Fitting an antibody to a BrnT family toxin

The site on this BrnT family toxin posed a mixed chemical problem. Oily side chains lay beside loops rich in polar and acidic residues, and covering polar groups means making up for the water they lose.

The target sequence was: MPVLSLFGLIFEWHDDKFELVHKKRGITLDEVASVFFDSNSLEKEDFGAYSEQRTLIIGMSNQARLLVVVWTQRDETYRIITAFFPTKHQEREYAHARH

The starting antibody variable domains were: VH: QVQLVQSGAEVKKPGASVKVSCKAFGYTFTYKMIHWVRQAPGQGLEWVGWIDPGDGDTRYAQKFQGRVTMTRDTSISTAYMELSRLRSDDTAVYYCARGPVVSPRKRQSWGQGTMVTVSS VL: DIQMTQSPSSVSASVGDRVTIACQASQYSVGLYNWYQQRPGKAPQLLIYKFKNLYSGVPSRFSGSGSGTDFTLTINSLQPEDFATYYCQQLTHESSTFGGGTKLEIK

Predicted complex (target, then binder):
Amino acid sequence: MPVLSLFGLIFEWHDDKFELVHKKRGITLDEVASVFFDSNSLEKEDFGAYSEQRTLIIGMSNQARLLVVVWTQRDETYRIITAFFPTKHQEREYAHARH
Amino acid sequence: QVQLVQSGAEVKKPGASVKVSCKAFGYTFTYKMIHWVRQAPGQGLEWVGWIDPGDGDTRYAQKFQGRVTMTRDTSISTAYMELSRLRSDDTAVYYCARGPVVSPRKRQSWGQGTMVTVSS
Amino acid sequence: DIQMTQSPSSVSASVGDRVTIACQASQYSVGLYNWYQQRPGKAPQLLIYKFKNLYSGVPSRFSGSGSGTDFTLTINSLQPEDFATYYCQQLTHESSTFGGGTKLEIK
């Protein structure tokens, strides 16, 4: 699994997965990294049936649009599972948490 | 566990240069940015810049452009900040810090500080 | 250019008091909005990151609020160890700026 430094953060991902995210959704790794710099981001545990705990972050990107990033913590890295655009409900959650 | 250890105090004359070192322990050195922050006696914190130890990329505060150079030696997990053409108002404690913190389980760490005194 | 205006520059308070410190950024940018505590002769220590998240080991009497250019740090029921200087910070992937600091002194 490759390791990449972006914006002072270290990311791990599967190339196949992120090529698909980029090709299908137009979301680059640079944009994913920028979400982690949003102080208004909303973090939630992802309660799916997984062998490892996952975190969901809803936040504003450096392209002025909301993203949902699913990730898991490693020792010193951020393992990115996937990224996509929020539902209307998730957009409202983000807006409400600001106030 | 995570620790940043800085070089000792320096006394310099105006016009000279100083190079402060910051050695990292307890983590993978190339995995976190090193920021440099200074504090003149009795004054507030002032950001000088950062270095990405992975590729050597840097950013400097506009005030320091042209006078500061940040480097690193990954073989000894050490970051450096060199400030040239020193003036008396460069007298400060210079800190290195690793960051940023963007999630609850990441560790913030600051070096102990290096006093740089510029006097004639 | 981002300016960080922090107020007050100093405050005198007693143990048990509630203290609020304010910070104003000249413009909002997506970034990290943090609070630090610095004791005399020591390096700064992170208290709060991303406006309102307590850093590991920070007592719950500290809290942060805000979502834009105006954000605050509140200390409920001030303790003797809280007499220190406090700094706000905006940090982006490009640069960082600190507020001017607030010295919290015992009355």

Numbering runs sequentially along each chain. Each candidate was built from, and compared with, the best design so far, called the reference. All structures and binding effects here were computed, and would need experiments to confirm them.

Under heavy-chain M33Y, predicted affinity for the target went up. Methionine had rested against target G8, while tyrosine also reached F7. The broad ring probably covered this loop better, outweighing hydrogen bonds lost elsewhere to target S5 and A97. This candidate became the reference.

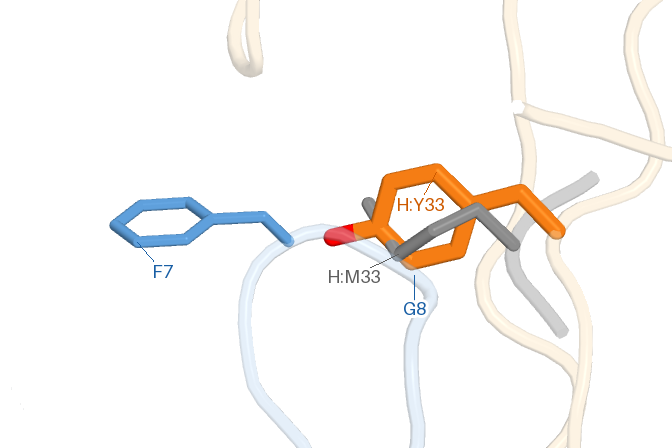
Heavy-chain M33Y beside target F7 and G8, with the old side chain gray, the new one orange and the target blue. Only one of the repeated predictions is pictured each time, with dashes for its possible hydrogen bonds; a bond that most other predictions lack is treated as absent in the text.

In the heavy-chain V102P and R105F variant, modelled binding was far weaker than in the reference. Valine had touched target L9, F36 and Y78, but proline kept only L9. Phenylalanine added target E76, T77 and Y78 to arginine's contact with Q73, which apparently did not offset losses along the loop.

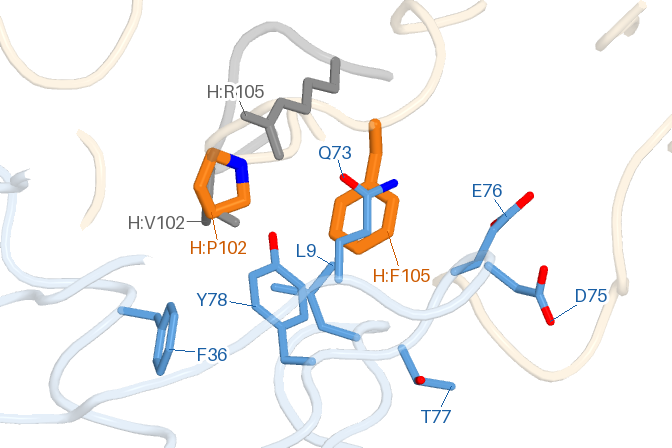
Heavy-chain V102P and R105F near target L9, F36, Q73 and Y78, with the old binder laid onto the new pose.

Once heavy-chain Y33L and V102F and light-chain K50E were introduced, the predicted interaction weakened sharply, and no reliable bound structure emerged. The lysine had formed a salt bridge with target E43, so glutamate may have been repelled, though either heavy-chain replacement could also have hurt.

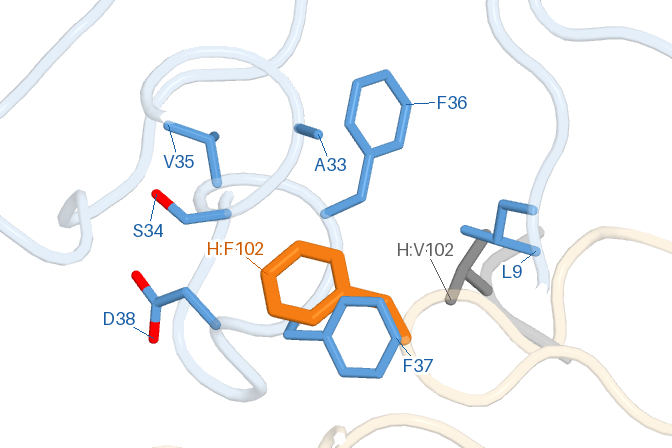
Heavy-chain V102F near target L9, F36 and F37, with the variant laid onto the earlier pose.

Under heavy-chain V102T and R105H, computed affinity held roughly steady. Threonine, close to valine in shape, kept target L9, lost F36 and hydrogen-bonded to Y78. Histidine lay against target Q73 as arginine had. Gains, including a salt bridge from heavy-chain R107 to target E76, seemed to balance losses, and the reference stayed unchanged.

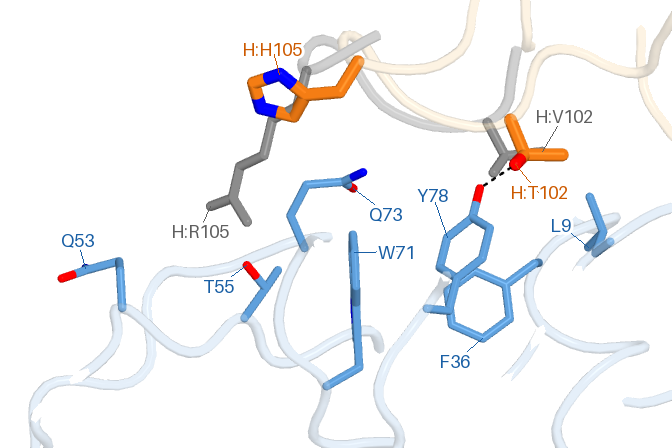
Heavy-chain V102T and R105H with target L9, F36, Q73 and Y78.

In the candidate with heavy-chain S103G and light-chain V30G and G31S, predicted binding was much weaker, and the antibody could not be placed with confidence. Heavy-chain S103 had hydrogen-bonded to target Q73, and the backbone of light-chain G31 to target F37 and S39. Glycine permits unusual backbone shapes, so adding or removing it may have disturbed these loops.

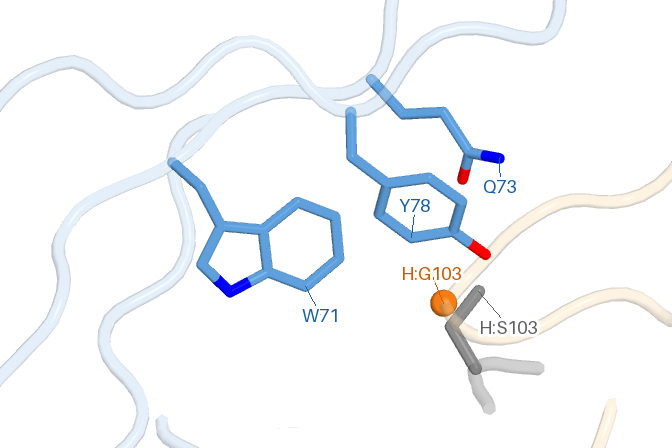
Heavy-chain S103G with target W71, Q73 and Y78.

Once heavy-chain Y27H and D52G and light-chain K50Y were made, the modelled interaction weakened greatly, leaving no trustworthy pose. The original heavy-chain residues had only grazed the target, whereas the lysine had engaged target S39, S41 and E43. Its lost charge was a plausible cause, though not isolated.

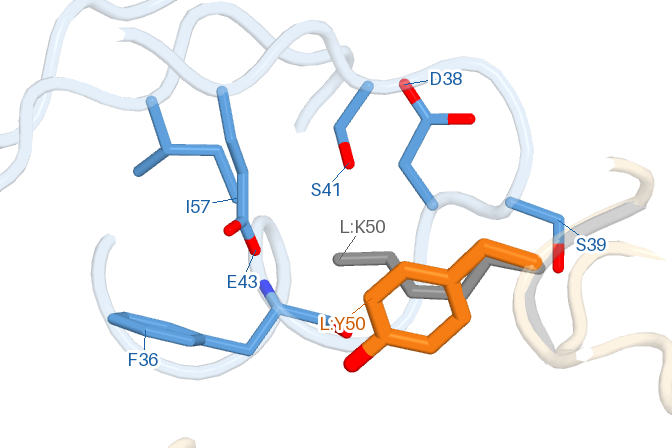
Light-chain K50Y near target S39, S41 and E43, with the variant laid onto the earlier pose.

Under heavy-chain K32F and light-chain H93P, predicted affinity rose. The lysine had hardly reached the target, while phenylalanine settled against target E76. Proline kept histidine's contact with target F7 and added F37, its nonpolar ring suiting those aromatic neighbours. Either replacement might have supplied the gain, and both entered the reference.

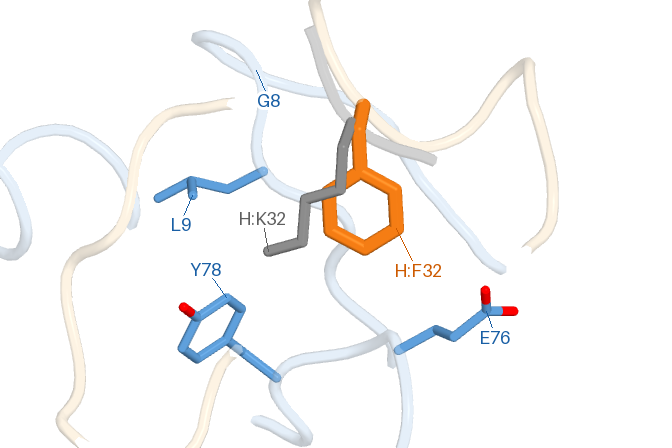
Heavy-chain K32F with target G8, L9, E76 and Y78.

In the light-chain Y33S and F51Q variant, computed binding was far weaker than in the reference. Serine kept the backbone hydrogen bond to target S39 but lost tyrosine's packing there. Glutamine traded phenylalanine's cover of target S39 and N40 for a hydrogen bond to N40, while light-chain Y28 lost its own bond to that residue. This polar loop seemed to favor aromatic cover.

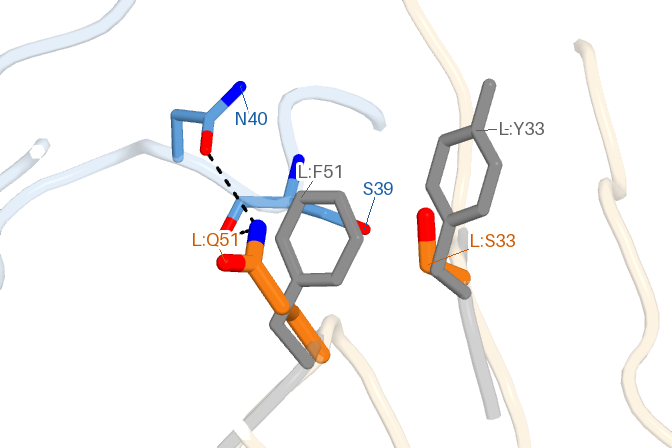
Light-chain Y33S and F51Q beside target S39 and N40.

Once heavy-chain G99R was introduced, the predicted interaction weakened sharply. Glycine had only brushed target G8, and arginine gained a hydrogen bond to the backbone of F7. Heavy-chain R98 also gained a salt bridge to target E76, but heavy-chain T28 lost its hydrogen bonds there and heavy-chain P100 left target G8. Accommodating the large side chain probably cost more than the new bonds returned.

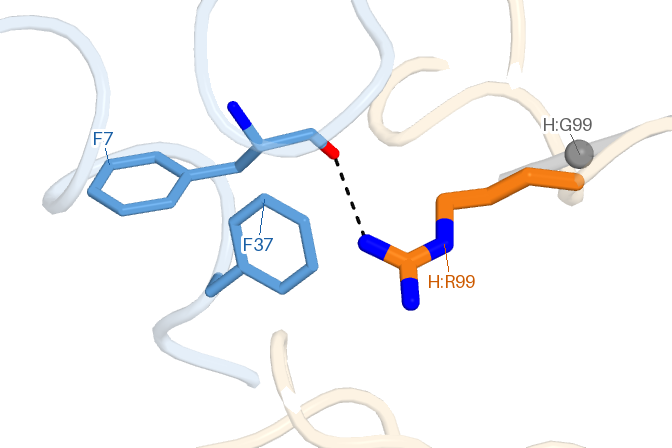
Heavy-chain G99R with target F7 and F37.

Under heavy-chain Y33L and light-chain Y28D and T92V, expected affinity fell steeply, with no dependable bound arrangement. The heavy-chain tyrosine had covered target F7 and G8, the light-chain tyrosine had hydrogen-bonded to N40, and the threonine had scarcely met F37. Losing either ring could have mattered.

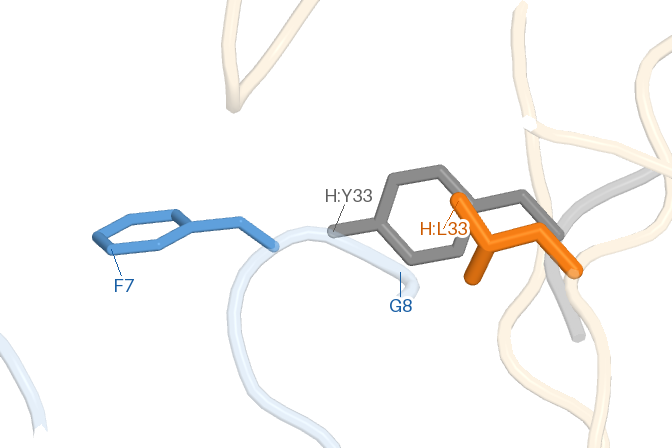
Heavy-chain Y33L beside target F7 and G8.

In the candidate carrying heavy-chain T28I and Y31M and light-chain K50S, modelled binding was far weaker and the pose uncertain. The replacements removed a hydroxyl that had bonded to target E76, a ring that had lain against target V3, I10 and E76, and the charge paired with target E43. Their separate costs could not be told apart.

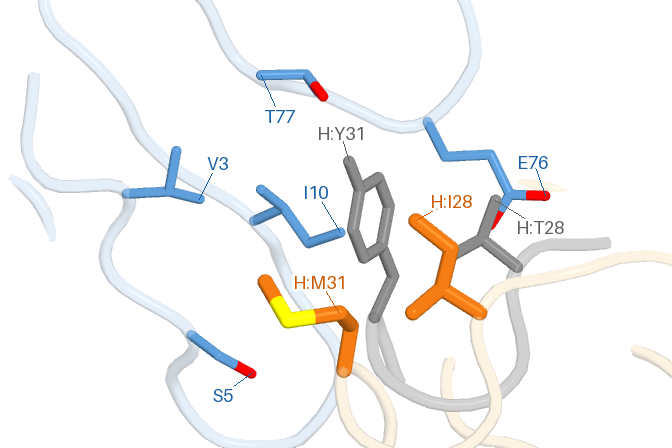
Heavy-chain T28I and Y31M with target V3, I10 and E76.

Once heavy-chain V102P and light-chain T92S were introduced, the computed interaction weakened greatly, and no convincing complex formed. The threonine had been marginal at the interface, whereas valine had met target L9, F36 and Y78. Both candidates containing this proline fared badly, suggesting that it constrained the loop unfavorably, although it was never tested alone.

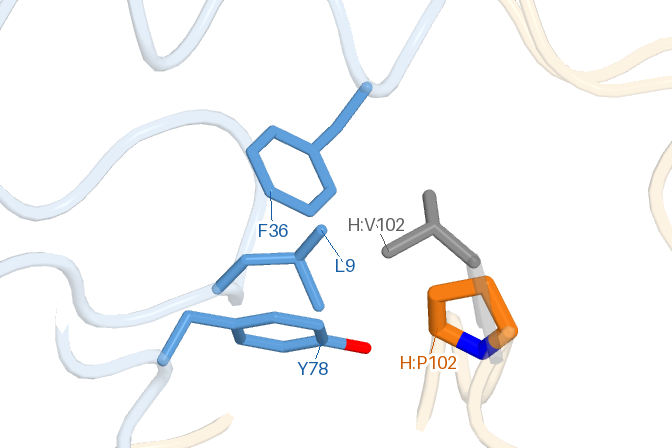
Heavy-chain V102P with target L9, F36 and Y78.

Under heavy-chain F32R, predicted affinity stayed about level. Arginine replaced the ring's packing against target E76 with a salt bridge and a hydrogen bond to that residue's backbone. Charged groups must shed water to pair, which may explain the even trade. The reference kept phenylalanine.

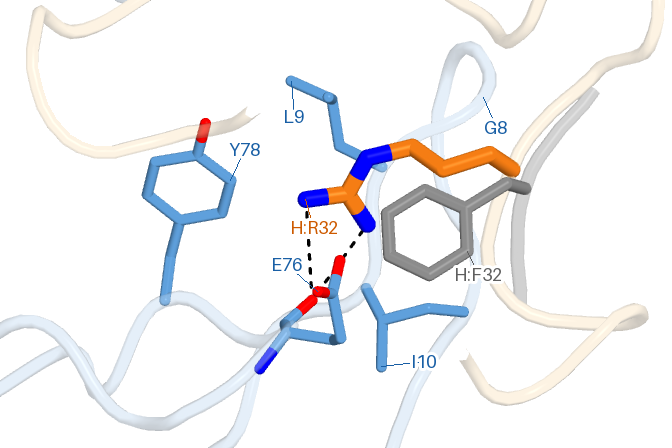
Heavy-chain F32R with target I10, E76 and Y78.

In the light-chain V30I, G31L and Y33F variant, predicted binding was much weaker than in the reference, and its geometry was unresolved. Valine had touched target D38, glycine's backbone had bonded to F37 and S39, and tyrosine had rested on S39. Leucine in place of glycine was the most drastic change and may have blocked that close approach.

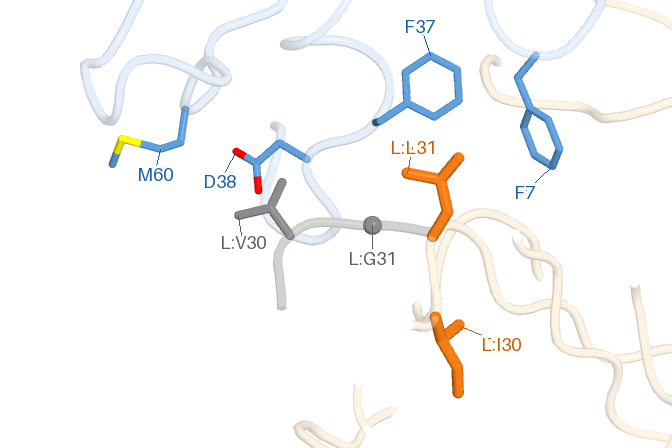
Light-chain V30I and G31L with target F7, F37, D38 and M60.

Once light-chain K50S was introduced alone, the modelled interaction weakened sharply, leaving no credible pose. Lysine had lain against target S39, hydrogen-bonded to S41 and paired with E43. Serine presumably lacked the reach and charge for that role. This also made loss of the lysine a likely contributor in the earlier candidates that replaced it.

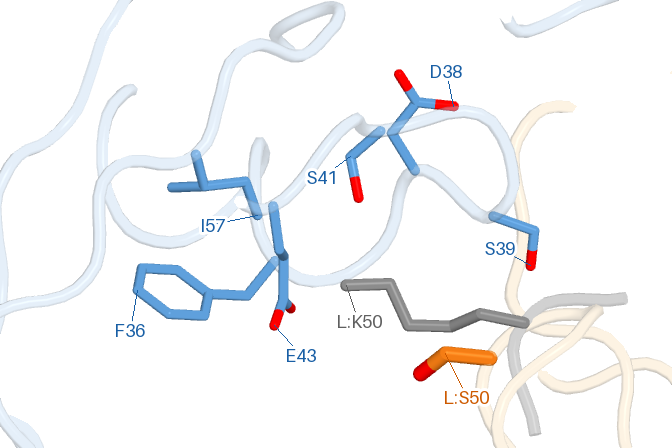
Light-chain K50S near target S39, S41 and E43, with the variant laid onto the earlier pose.

Under heavy-chain Y27F and Y33F and light-chain F51S, computed affinity dropped steeply. The new phenylalanines behaved like the tyrosines, one skimming target E76 and the other covering F7 and G8. Serine, however, gave up most of the cover over target S39 and N40, and light-chain Y28 and S67 lost hydrogen bonds to N40. That pointed to the light-chain replacement without proving it responsible.

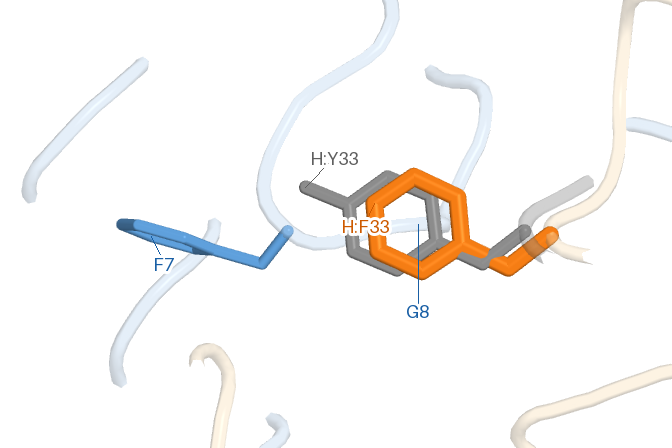
Heavy-chain Y33F beside target F7 and G8.

In the candidate with heavy-chain R105L and K106Q and light-chain V30L, predicted binding was stronger than in the reference. Heavy-chain L105 packed against target Q73, which arginine had only grazed, and glutamine exchanged lysine's bonds to the target backbone for a hydrogen bond to Y78. Light-chain L30 reached beyond target D38 to S34, F37, M60 and N62. Broader packing may have outweighed the contacts that heavy-chain T28 and Y31 lost with target E76. The replacements were carried forward together.

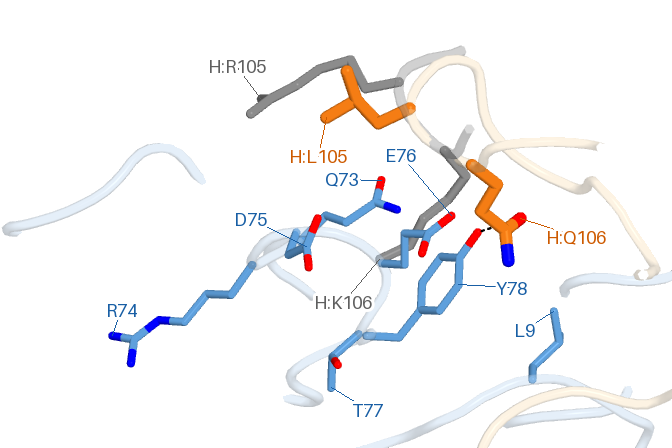
Heavy-chain R105L and K106Q with target Q73, D75, E76 and Y78.

Once heavy-chain P100F and light-chain F51N were introduced, the predicted interaction weakened greatly. Proline had nestled against target G8, L9 and F37, but phenylalanine found no stable contact, and heavy-chain V102 lost target L9, F36 and Y78. Heavy-chain V101 picked up some packing, suggesting a shifted loop. Asparagine touched and hydrogen-bonded to target S39 but no longer covered N40.

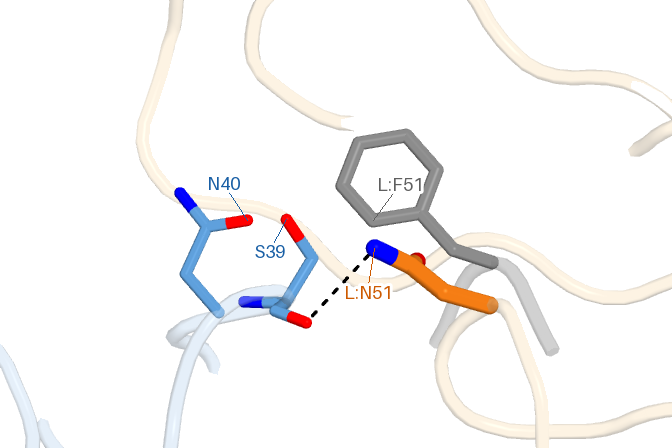
Light-chain F51N beside target S39 and N40.

The best design combined heavy-chain K32F, M33Y, R105L and K106Q with light-chain V30L and H93P. It was predicted to bind far better than the start, with a confidently modelled interface.

Its sequences were: VH: QVQLVQSGAEVKKPGASVKVSCKAFGYTFTYFYIHWVRQAPGQGLEWVGWIDPGDGDTRYAQKFQGRVTMTRDTSISTAYMELSRLRSDDTAVYYCARGPVVSPLQRQSWGQGTMVTVSS VL: DIQMTQSPSSVSASVGDRVTIACQASQYSLGLYNWYQQRPGKAPQLLIYKFKNLYSGVPSRFSGSGSGTDFTLTINSLQPEDFATYYCQQLTPESSTFGGGTKLEIK

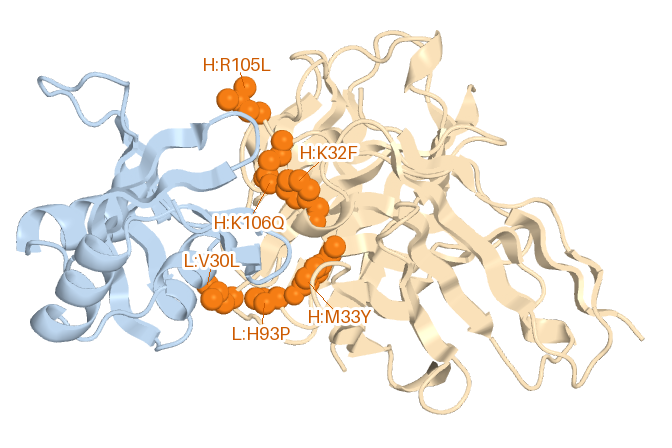
The whole final complex, with the target pale blue, the binder pale orange and side chains that differ from the start as orange spheres.

On the heavy chain, the predictions favored an aromatic ring at position 33 over target F7 and G8, and compact residues, P100 and V102, against the patch around target L9. Threonine at heavy-chain 102 was tolerated alongside another replacement, and position 32 could meet target E76 with phenylalanine or arginine. Heavy-chain L105 and Q106, facing target Q73 and Y78, were favored as a group with light-chain L30.

On the light chain, the predictions favored lysine at 50 opposite target E43. Evidence from combined replacements also supported glycine at 31 for close backbone bonding, aromatic rings at 33 and 51 over the loop around target S39, and proline at 93 against target F7 and F37. The clearest things to avoid were losing light-chain K50 and putting arginine at heavy-chain 99. Proline at heavy-chain 102, bulk at heavy-chain 100 and polar residues at light-chain 51 also accompanied large predicted losses, even where new contacts formed.